Interviewer: The target is peptidyl-tRNA hydrolase from Entamoeba: MEYKMVLCVRNDIPMSIGKKCSQCAHAAIGCFQKAMEISPECIIEWENQGAKKVVVKIEDVKEFEVMKQTYEELGILYYEVVDAGRTEINPGTITVLGVGPGPTVLIDVVTGDKHLL

The starting nanobody, numbered sequentially along its chain, is: QVQLVESGGGLVQAGGSLRLSCAASGRTDIINITGWFRQAPGKEREFVAAIYLLGGSTYYADSVKGRFTISRDNAKNTVYLQMNSLKPEDTAVYYCAASLGIINVGKEKIYQYWGQGTQVTVSS

Predicted starting complex, target first:
Amino acid sequence: MEYKMVLCVRNDIPMSIGKKCSQCAHAAIGCFQKAMEISPECIIEWENQGAKKVVVKIEDVKEFEVMKQTYEELGILYYEVVDAGRTEINPGTITVLGVGPGPTVLIDVVTGDKHLL
Amino acid sequence: QVQLVESGGGLVQAGGSLRLSCAASGRTDIINITGWFRQAPGKEREFVAAIYLLGGSTYYADSVKGRFTISRDNAKNTVYLQMNSLKPEDTAVYYCAASLGIINVGKEKIYQYWGQGTQVTVSS
Repeated sequence: MEYKMVLCVRNDIPMSIGKKCSQCAHAAIGCFQKAMEISPECIIEWENQGAKKVVVKIEDVKEFEVMKQTYEELGILYYEVVDAGRTEINPGTITVLGVGPGPTVLIDVVTGDKHLL
Repeated sequence: QVQLVESGGGLVQAGGSLRLSCAASGRTDIINITGWFRQAPGKEREFVAAIYLLGGSTYYADSVKGRFTISRDNAKNTVYLQMNSLKPEDTAVYYCAASLGIINVGKEKIYQYWGQGTQVTVSS
């Protein structure tokens, strides 16, 4: 069964390319650490397949609430990146939702119609 | 694409033991979690126990901790629920369920495949 991680980046707020990259890194690390606590075997399988990561764009923070609720119901882990306000944007801003790693078939229920960044 | 068949239910006296089996067939390679749920007459279905098939981690409802043990035999595609020190309040239809998910093992919604159930009756 194919596994992947999806990093859902806010495209409706001002972030430089470097900021988007660093926020995606936070999301990937957060997802990894959470998955290691819950199911290390999921990490092993994902890494054996090449640790696939896909970055998509989100145009409205309200999409994150729908995504989180759906992933709770599907049993898919996620991790929110909240900016600390040390850079370009206001403190407390949700910048990236990391999803997975997990089964592609479940992750795509929500992210399958999102556009690549 | 996954079929689950429970077996091992029956009538037992309070304080007794019973072992339930859940045999999986079809595309069993997609299952990450197998769980047991139960439903007493007039009540909502409730979580009992779950096991992660790859790592073997187990989870239990508070009402069954220390009395029930969930285990697996991956070679046989079978999950077991050993029920000891049974009480009349354990009387229910017991359902085996399977999930492709990774988290929220106690929530019915994450389970995509369900067995037909097996009756467990504990007499006082």

Designer: All structures and outcomes here are computed predictions, and real binding may differ.

Interviewer: What happens with I103V and N104P in the nanobody's CDR3?

Designer: This mutant is predicted to impair binding severely. Binder I103 lies against the target's I38, G75, I76 and L77, with a backbone hydrogen bond to G75, while N104 hydrogen-bonds to target E72. The mutant has no reliable placement on the target. Valine is shorter, and proline lacks both asparagine's amide and a backbone NH, so either could be responsible. The starting design stays.

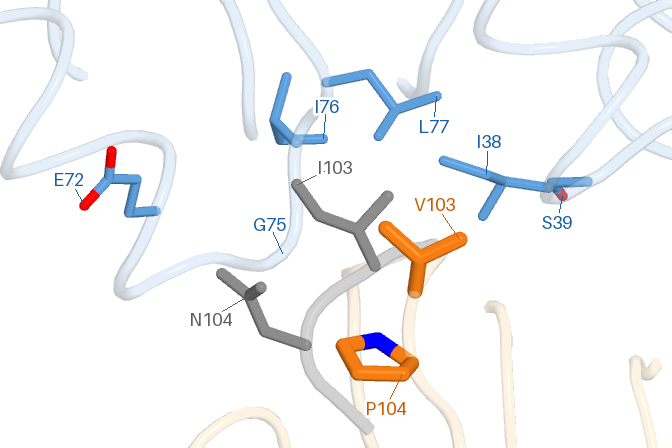
I103V and N104P near target I38, E72, G75, I76 and L77, with old side chains gray, new ones orange and target residues blue. The close-ups each come from a single predicted structure, whose polar contacts are dashed; only those that persist from model to model count as bonds in the text.

Interviewer: What about I102T with I110M, also in CDR3?

Designer: The pair comes out far behind in the prediction and is dropped. Binder I102 touches target C42 and I110 touches L74 and G75, and their backbones hydrogen-bond to G75 and E73 respectively. No dependable complex emerges after the changes. Threonine adds polarity and methionine adds flexibility, either of which might unsettle this backbone pairing.

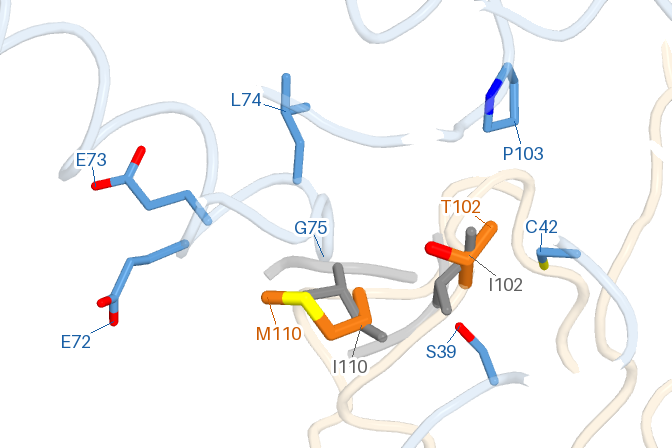
I102T and I110M beside target C42, E73, L74 and G75.

Interviewer: And L54I in CDR2, together with I102F?

Designer: Predicted binding is much worse, so neither is kept. Binder L54 rests against target E41, and isoleucine moves its branch nearer the backbone. Phenylalanine puts a rigid ring where I102 meets target C42. Crowding is plausible, but the mutant's placement is too uncertain to show it.

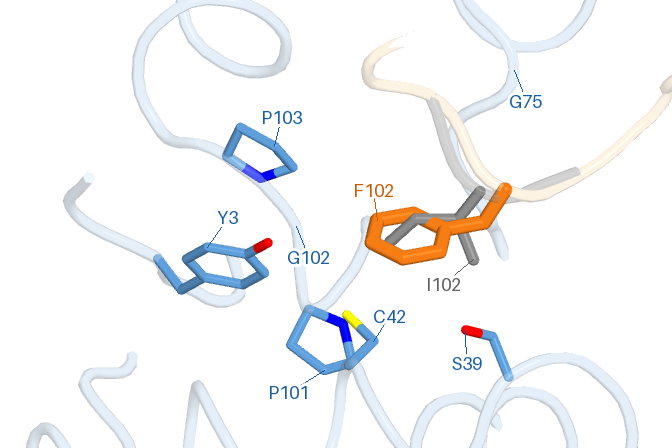
I102F near target S39, C42 and G75.

Interviewer: How does L100F with I102Y fare in CDR3?

Designer: It falls far behind the starting design in the prediction and is set aside. Binder L100 makes a hydrophobic contact with target L106, and I102 sits against C42. With rings at both positions, the prediction finds no convincing arrangement. Added bulk may be the problem, though I cannot say at which position.

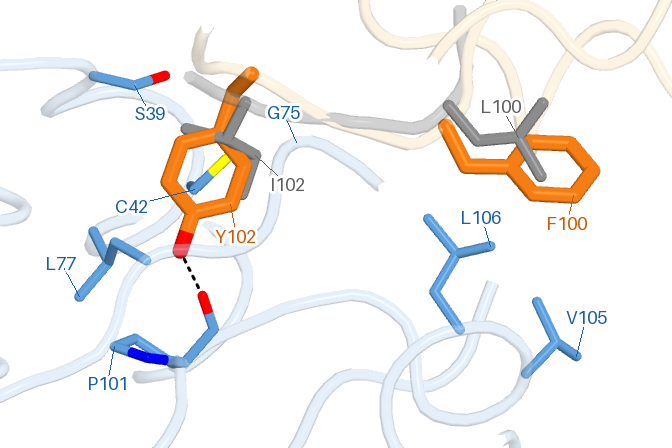
L100F and I102Y near target C42, G75, L77 and L106.

Interviewer: What does I30Y do in CDR1?

Designer: It is predicted to improve binding, and becomes the best design so far. Tyrosine touches target M1, as isoleucine does. Elsewhere, binder L100 now reaches M1 and I102 gains target I38 and S39, while I103 loses I38. The larger side chain may help by shifting how CDR3 sits.

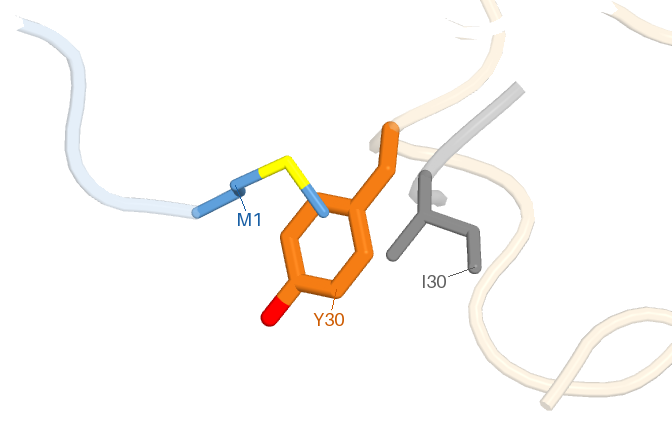
I30Y beside target M1.

Interviewer: With Y30 in place, what about L100I and I102T?

Designer: Together they are predicted to impair binding sharply, and both are discarded. Binder L100 touches target M1 and L106, while I102 nestles among I38, S39, C42 and L77. The mutant yields no trustworthy complex. One change alters branching and the other puts a hydroxyl in largely nonpolar surroundings, and this pairing cannot separate them.

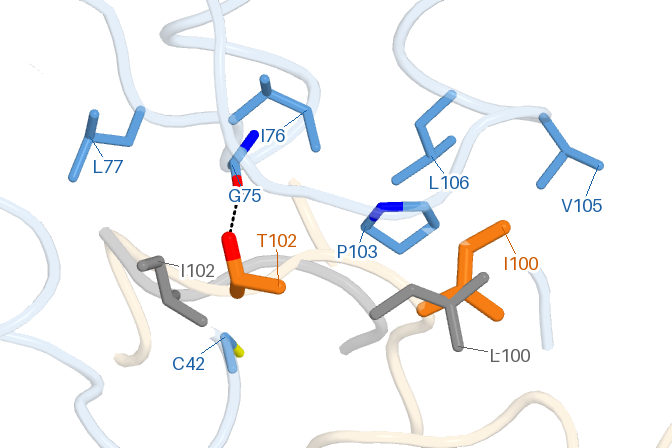
L100I and I102T near target C42, G75, L77 and L106.

Interviewer: And D29T in CDR1 with I102L?

Designer: That mutant comes out far behind in the prediction, so the I30Y design stays. Binder D29 has no persistent target contact, whereas I102 has its nonpolar contacts and backbone bond to G75. The new placement is unreliable. Leucine is as hydrophobic as isoleucine, so shape may matter at 102, but removing D29's charge could also contribute.

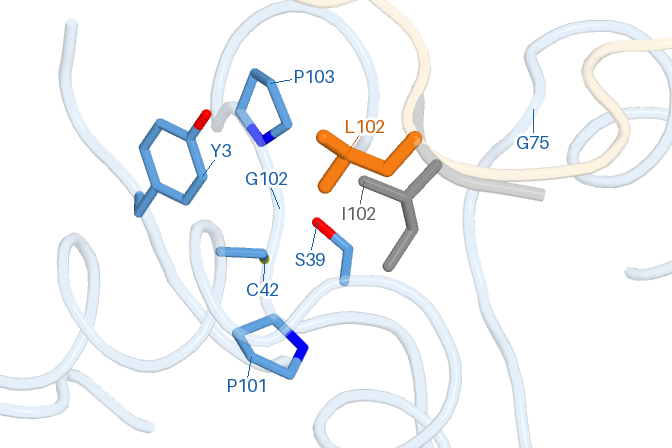
I102L near target S39, C42 and G75.

Interviewer: What comes of L54A and Y59H, both in CDR2?

Designer: They come out ahead in the prediction, and both join Y30 in the best design so far. Alanine keeps leucine's contact with target E41, and neither tyrosine nor histidine at binder position 59 engages the target consistently. Less greasy bulk beside a charged glutamate might help, but the contacts do not reveal which change matters.

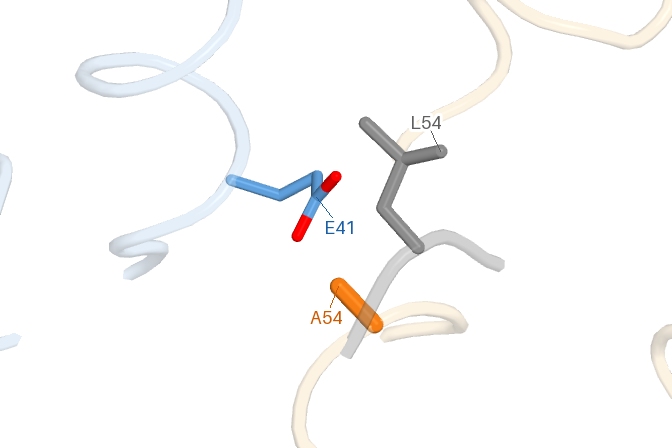
L54A beside target E41.

Interviewer: What if Y30I now restores the original residue?

Designer: Predicted binding is about the same, and Y30 is retained. In the best design so far, the tyrosine hydrogen-bonds to the backbone of target M1 and lies against M1, Y3 and E45. Isoleucine keeps only the side-chain contact with M1, and binder I102 loses target A35. Those losses do not explain an even result. Tyrosine's advantage may depend on the rest of the binder.

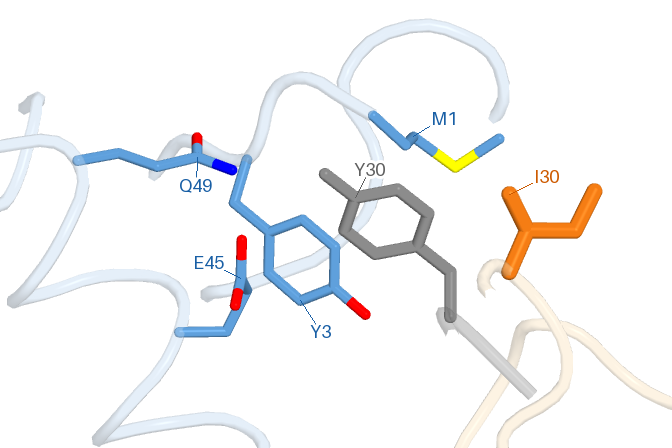
Y30I near target M1, Y3 and E45.

Interviewer: How about I102Y with K109R in CDR3?

Designer: A large loss of binding is predicted, and neither is carried forward. Binder I102 fits among target A35, I38, S39, C42 and L77, and K109 forms a salt bridge with target E73. The mutant has no well-defined position. Arginine preserves the charge, so I suspect tyrosine's bulk more, though that remains an inference.

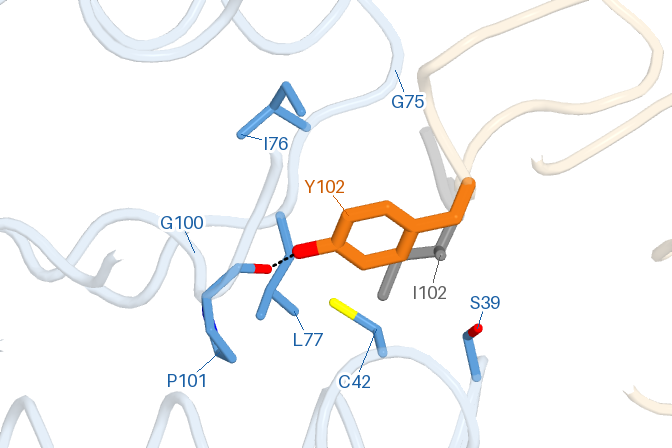
I102Y near target S39, C42, G75 and L77.

Interviewer: And Y52R in CDR2 with I103P?

Designer: The prediction puts this mutant far behind, so it is dropped. Binder Y52 leans on target I38 and S39, while I103 contacts E72, G75, I76 and L77. No credible complex remains. Arginine brings charge to the hydrophobic I38, and proline removes a backbone NH where I103 pairs with G75. Either could disrupt the fit.

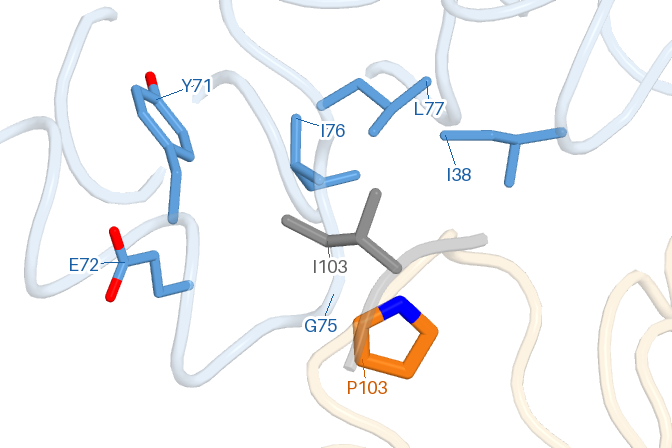
I103P near target E72, G75, I76 and L77.

Interviewer: What do R27K and N32Q do in CDR1?

Designer: They leave predicted binding essentially unchanged and are not adopted. Binder R27 only grazes target M1, and lysine makes no lasting contact. N32 brushes target Y3 and S39, while the longer glutamine hydrogen-bonds to both. Those bonds bring no net gain for the pair, perhaps because they merely replace bonds to water.

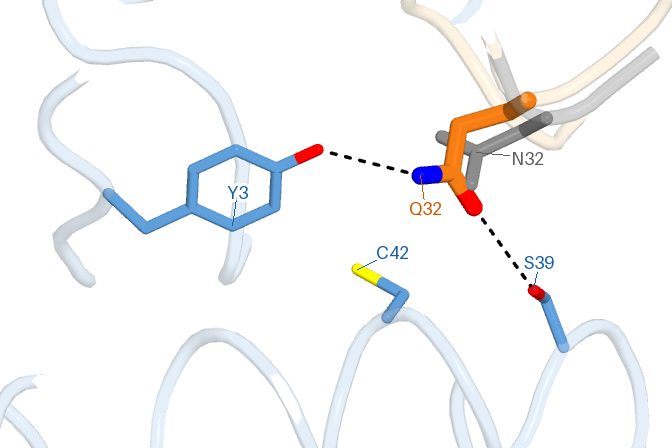
N32Q near target Y3 and S39.

Interviewer: What about L100I alone?

Designer: It is predicted to impair binding greatly, so leucine stays. Isoleucine keeps the contacts with target M1 and L106 and adds the target's P103. However, binder I102 loses target A35 and S39, while binder I103 gains I38. Branching next to the backbone may nudge CDR3 out of its preferred position, outweighing the added contacts.

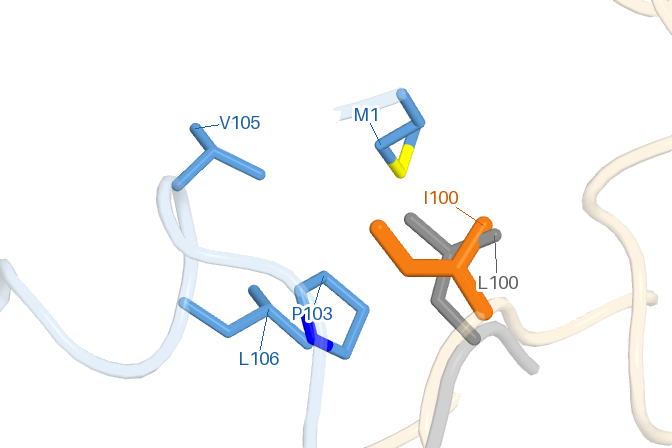
L100I near target M1, P103 and L106.

Interviewer: And R27Y in CDR1 with A54G in CDR2?

Designer: This pair is predicted to improve binding and becomes the best design so far. Binder position 27 goes from skimming target M1 to having no regular contact, and glycine only just reaches target E41, which alanine rests against. The contacts do not explain the gain. Loop shape or the lost positive charge might, but neither change can be credited alone.

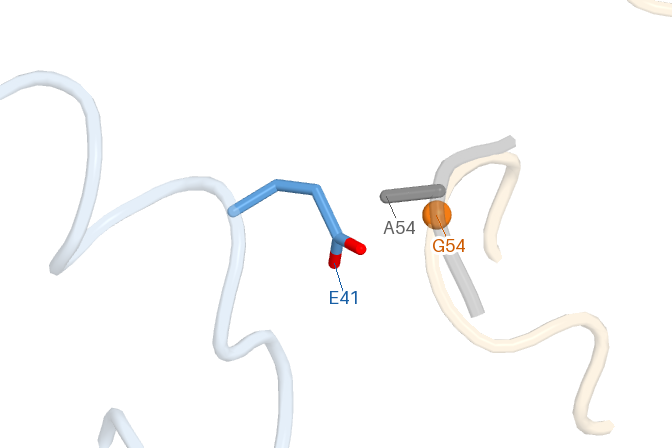
A54G beside target E41.

Interviewer: What does I102T do by itself?

Designer: It comes out far behind in the prediction and is not kept. Threonine preserves the backbone hydrogen bond to target G75 and the contact with S39, but loses isoleucine's contacts with A35, I38 and L77. This suggests that the backbone bond is not enough without a nonpolar side chain filling that space.

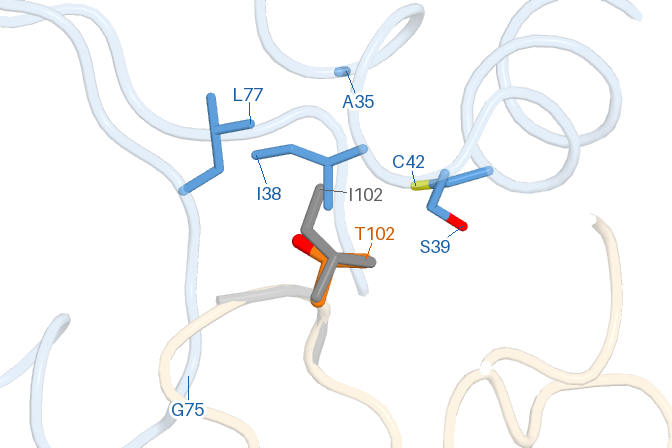
I102T among target A35, I38, S39, G75 and L77.

Interviewer: Which design is best overall?

Designer: The one carrying R27Y, I30Y, L54G and Y59H. It comes out far ahead of the start in the prediction, with a confidently modelled interface. Its sequence is: QVQLVESGGGLVQAGGSLRLSCAASGYTDYINITGWFRQAPGKEREFVAAIYLGGGSTHYADSVKGRFTISRDNAKNTVYLQMNSLKPEDTAVYYCAASLGIINVGKEKIYQYWGQGTQVTVSS

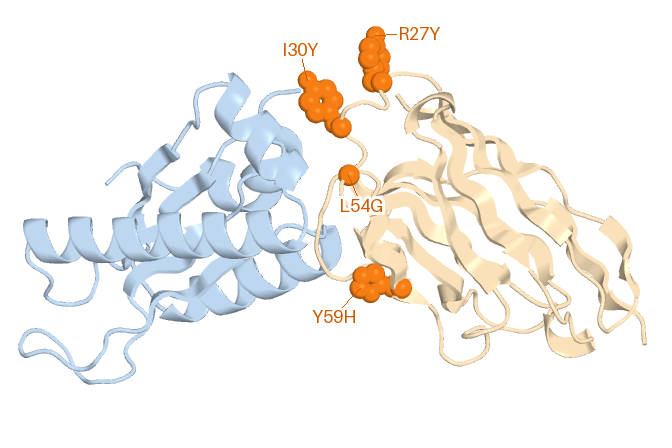
The final complex, with the target pale blue, the binder pale orange and side chains that differ from the start as orange spheres.

Interviewer: So what does this target want from a binder?

Designer: The predictions favor a CDR3 that pairs its backbone with the target, through I102 and I103 to G75 and through I110 to E73. Nonpolar side chains surround those bonds. Binder I102 meets target A35, I38, S39 and L77, I103 covers I76 and L77, I110 lies on L74, and L100 touches M1 and L106. On the polar side, the amide of binder N104 bonds to target E72, and the positive K109 pairs with E73.

Outside CDR3, binder Y52 rests on target I38, and Y30 reaches M1, Y3 and E45, though isoleucine at 30 does about as well in one background. Small residues at binder position 54 accompany predicted gains, always alongside another change.

The clearest things to avoid are threonine at 102 and isoleucine at 100, each predicted to be very costly alone. Rings at either position, leucine at 102, and the changes tried at 52, 103, 104, 109 and 110 fare badly too, but only in pairs, so their individual effects are uncertain. Overall, the predictions favor preserving CDR3's close hydrophobic fit and seeking gains in CDR1 and CDR2.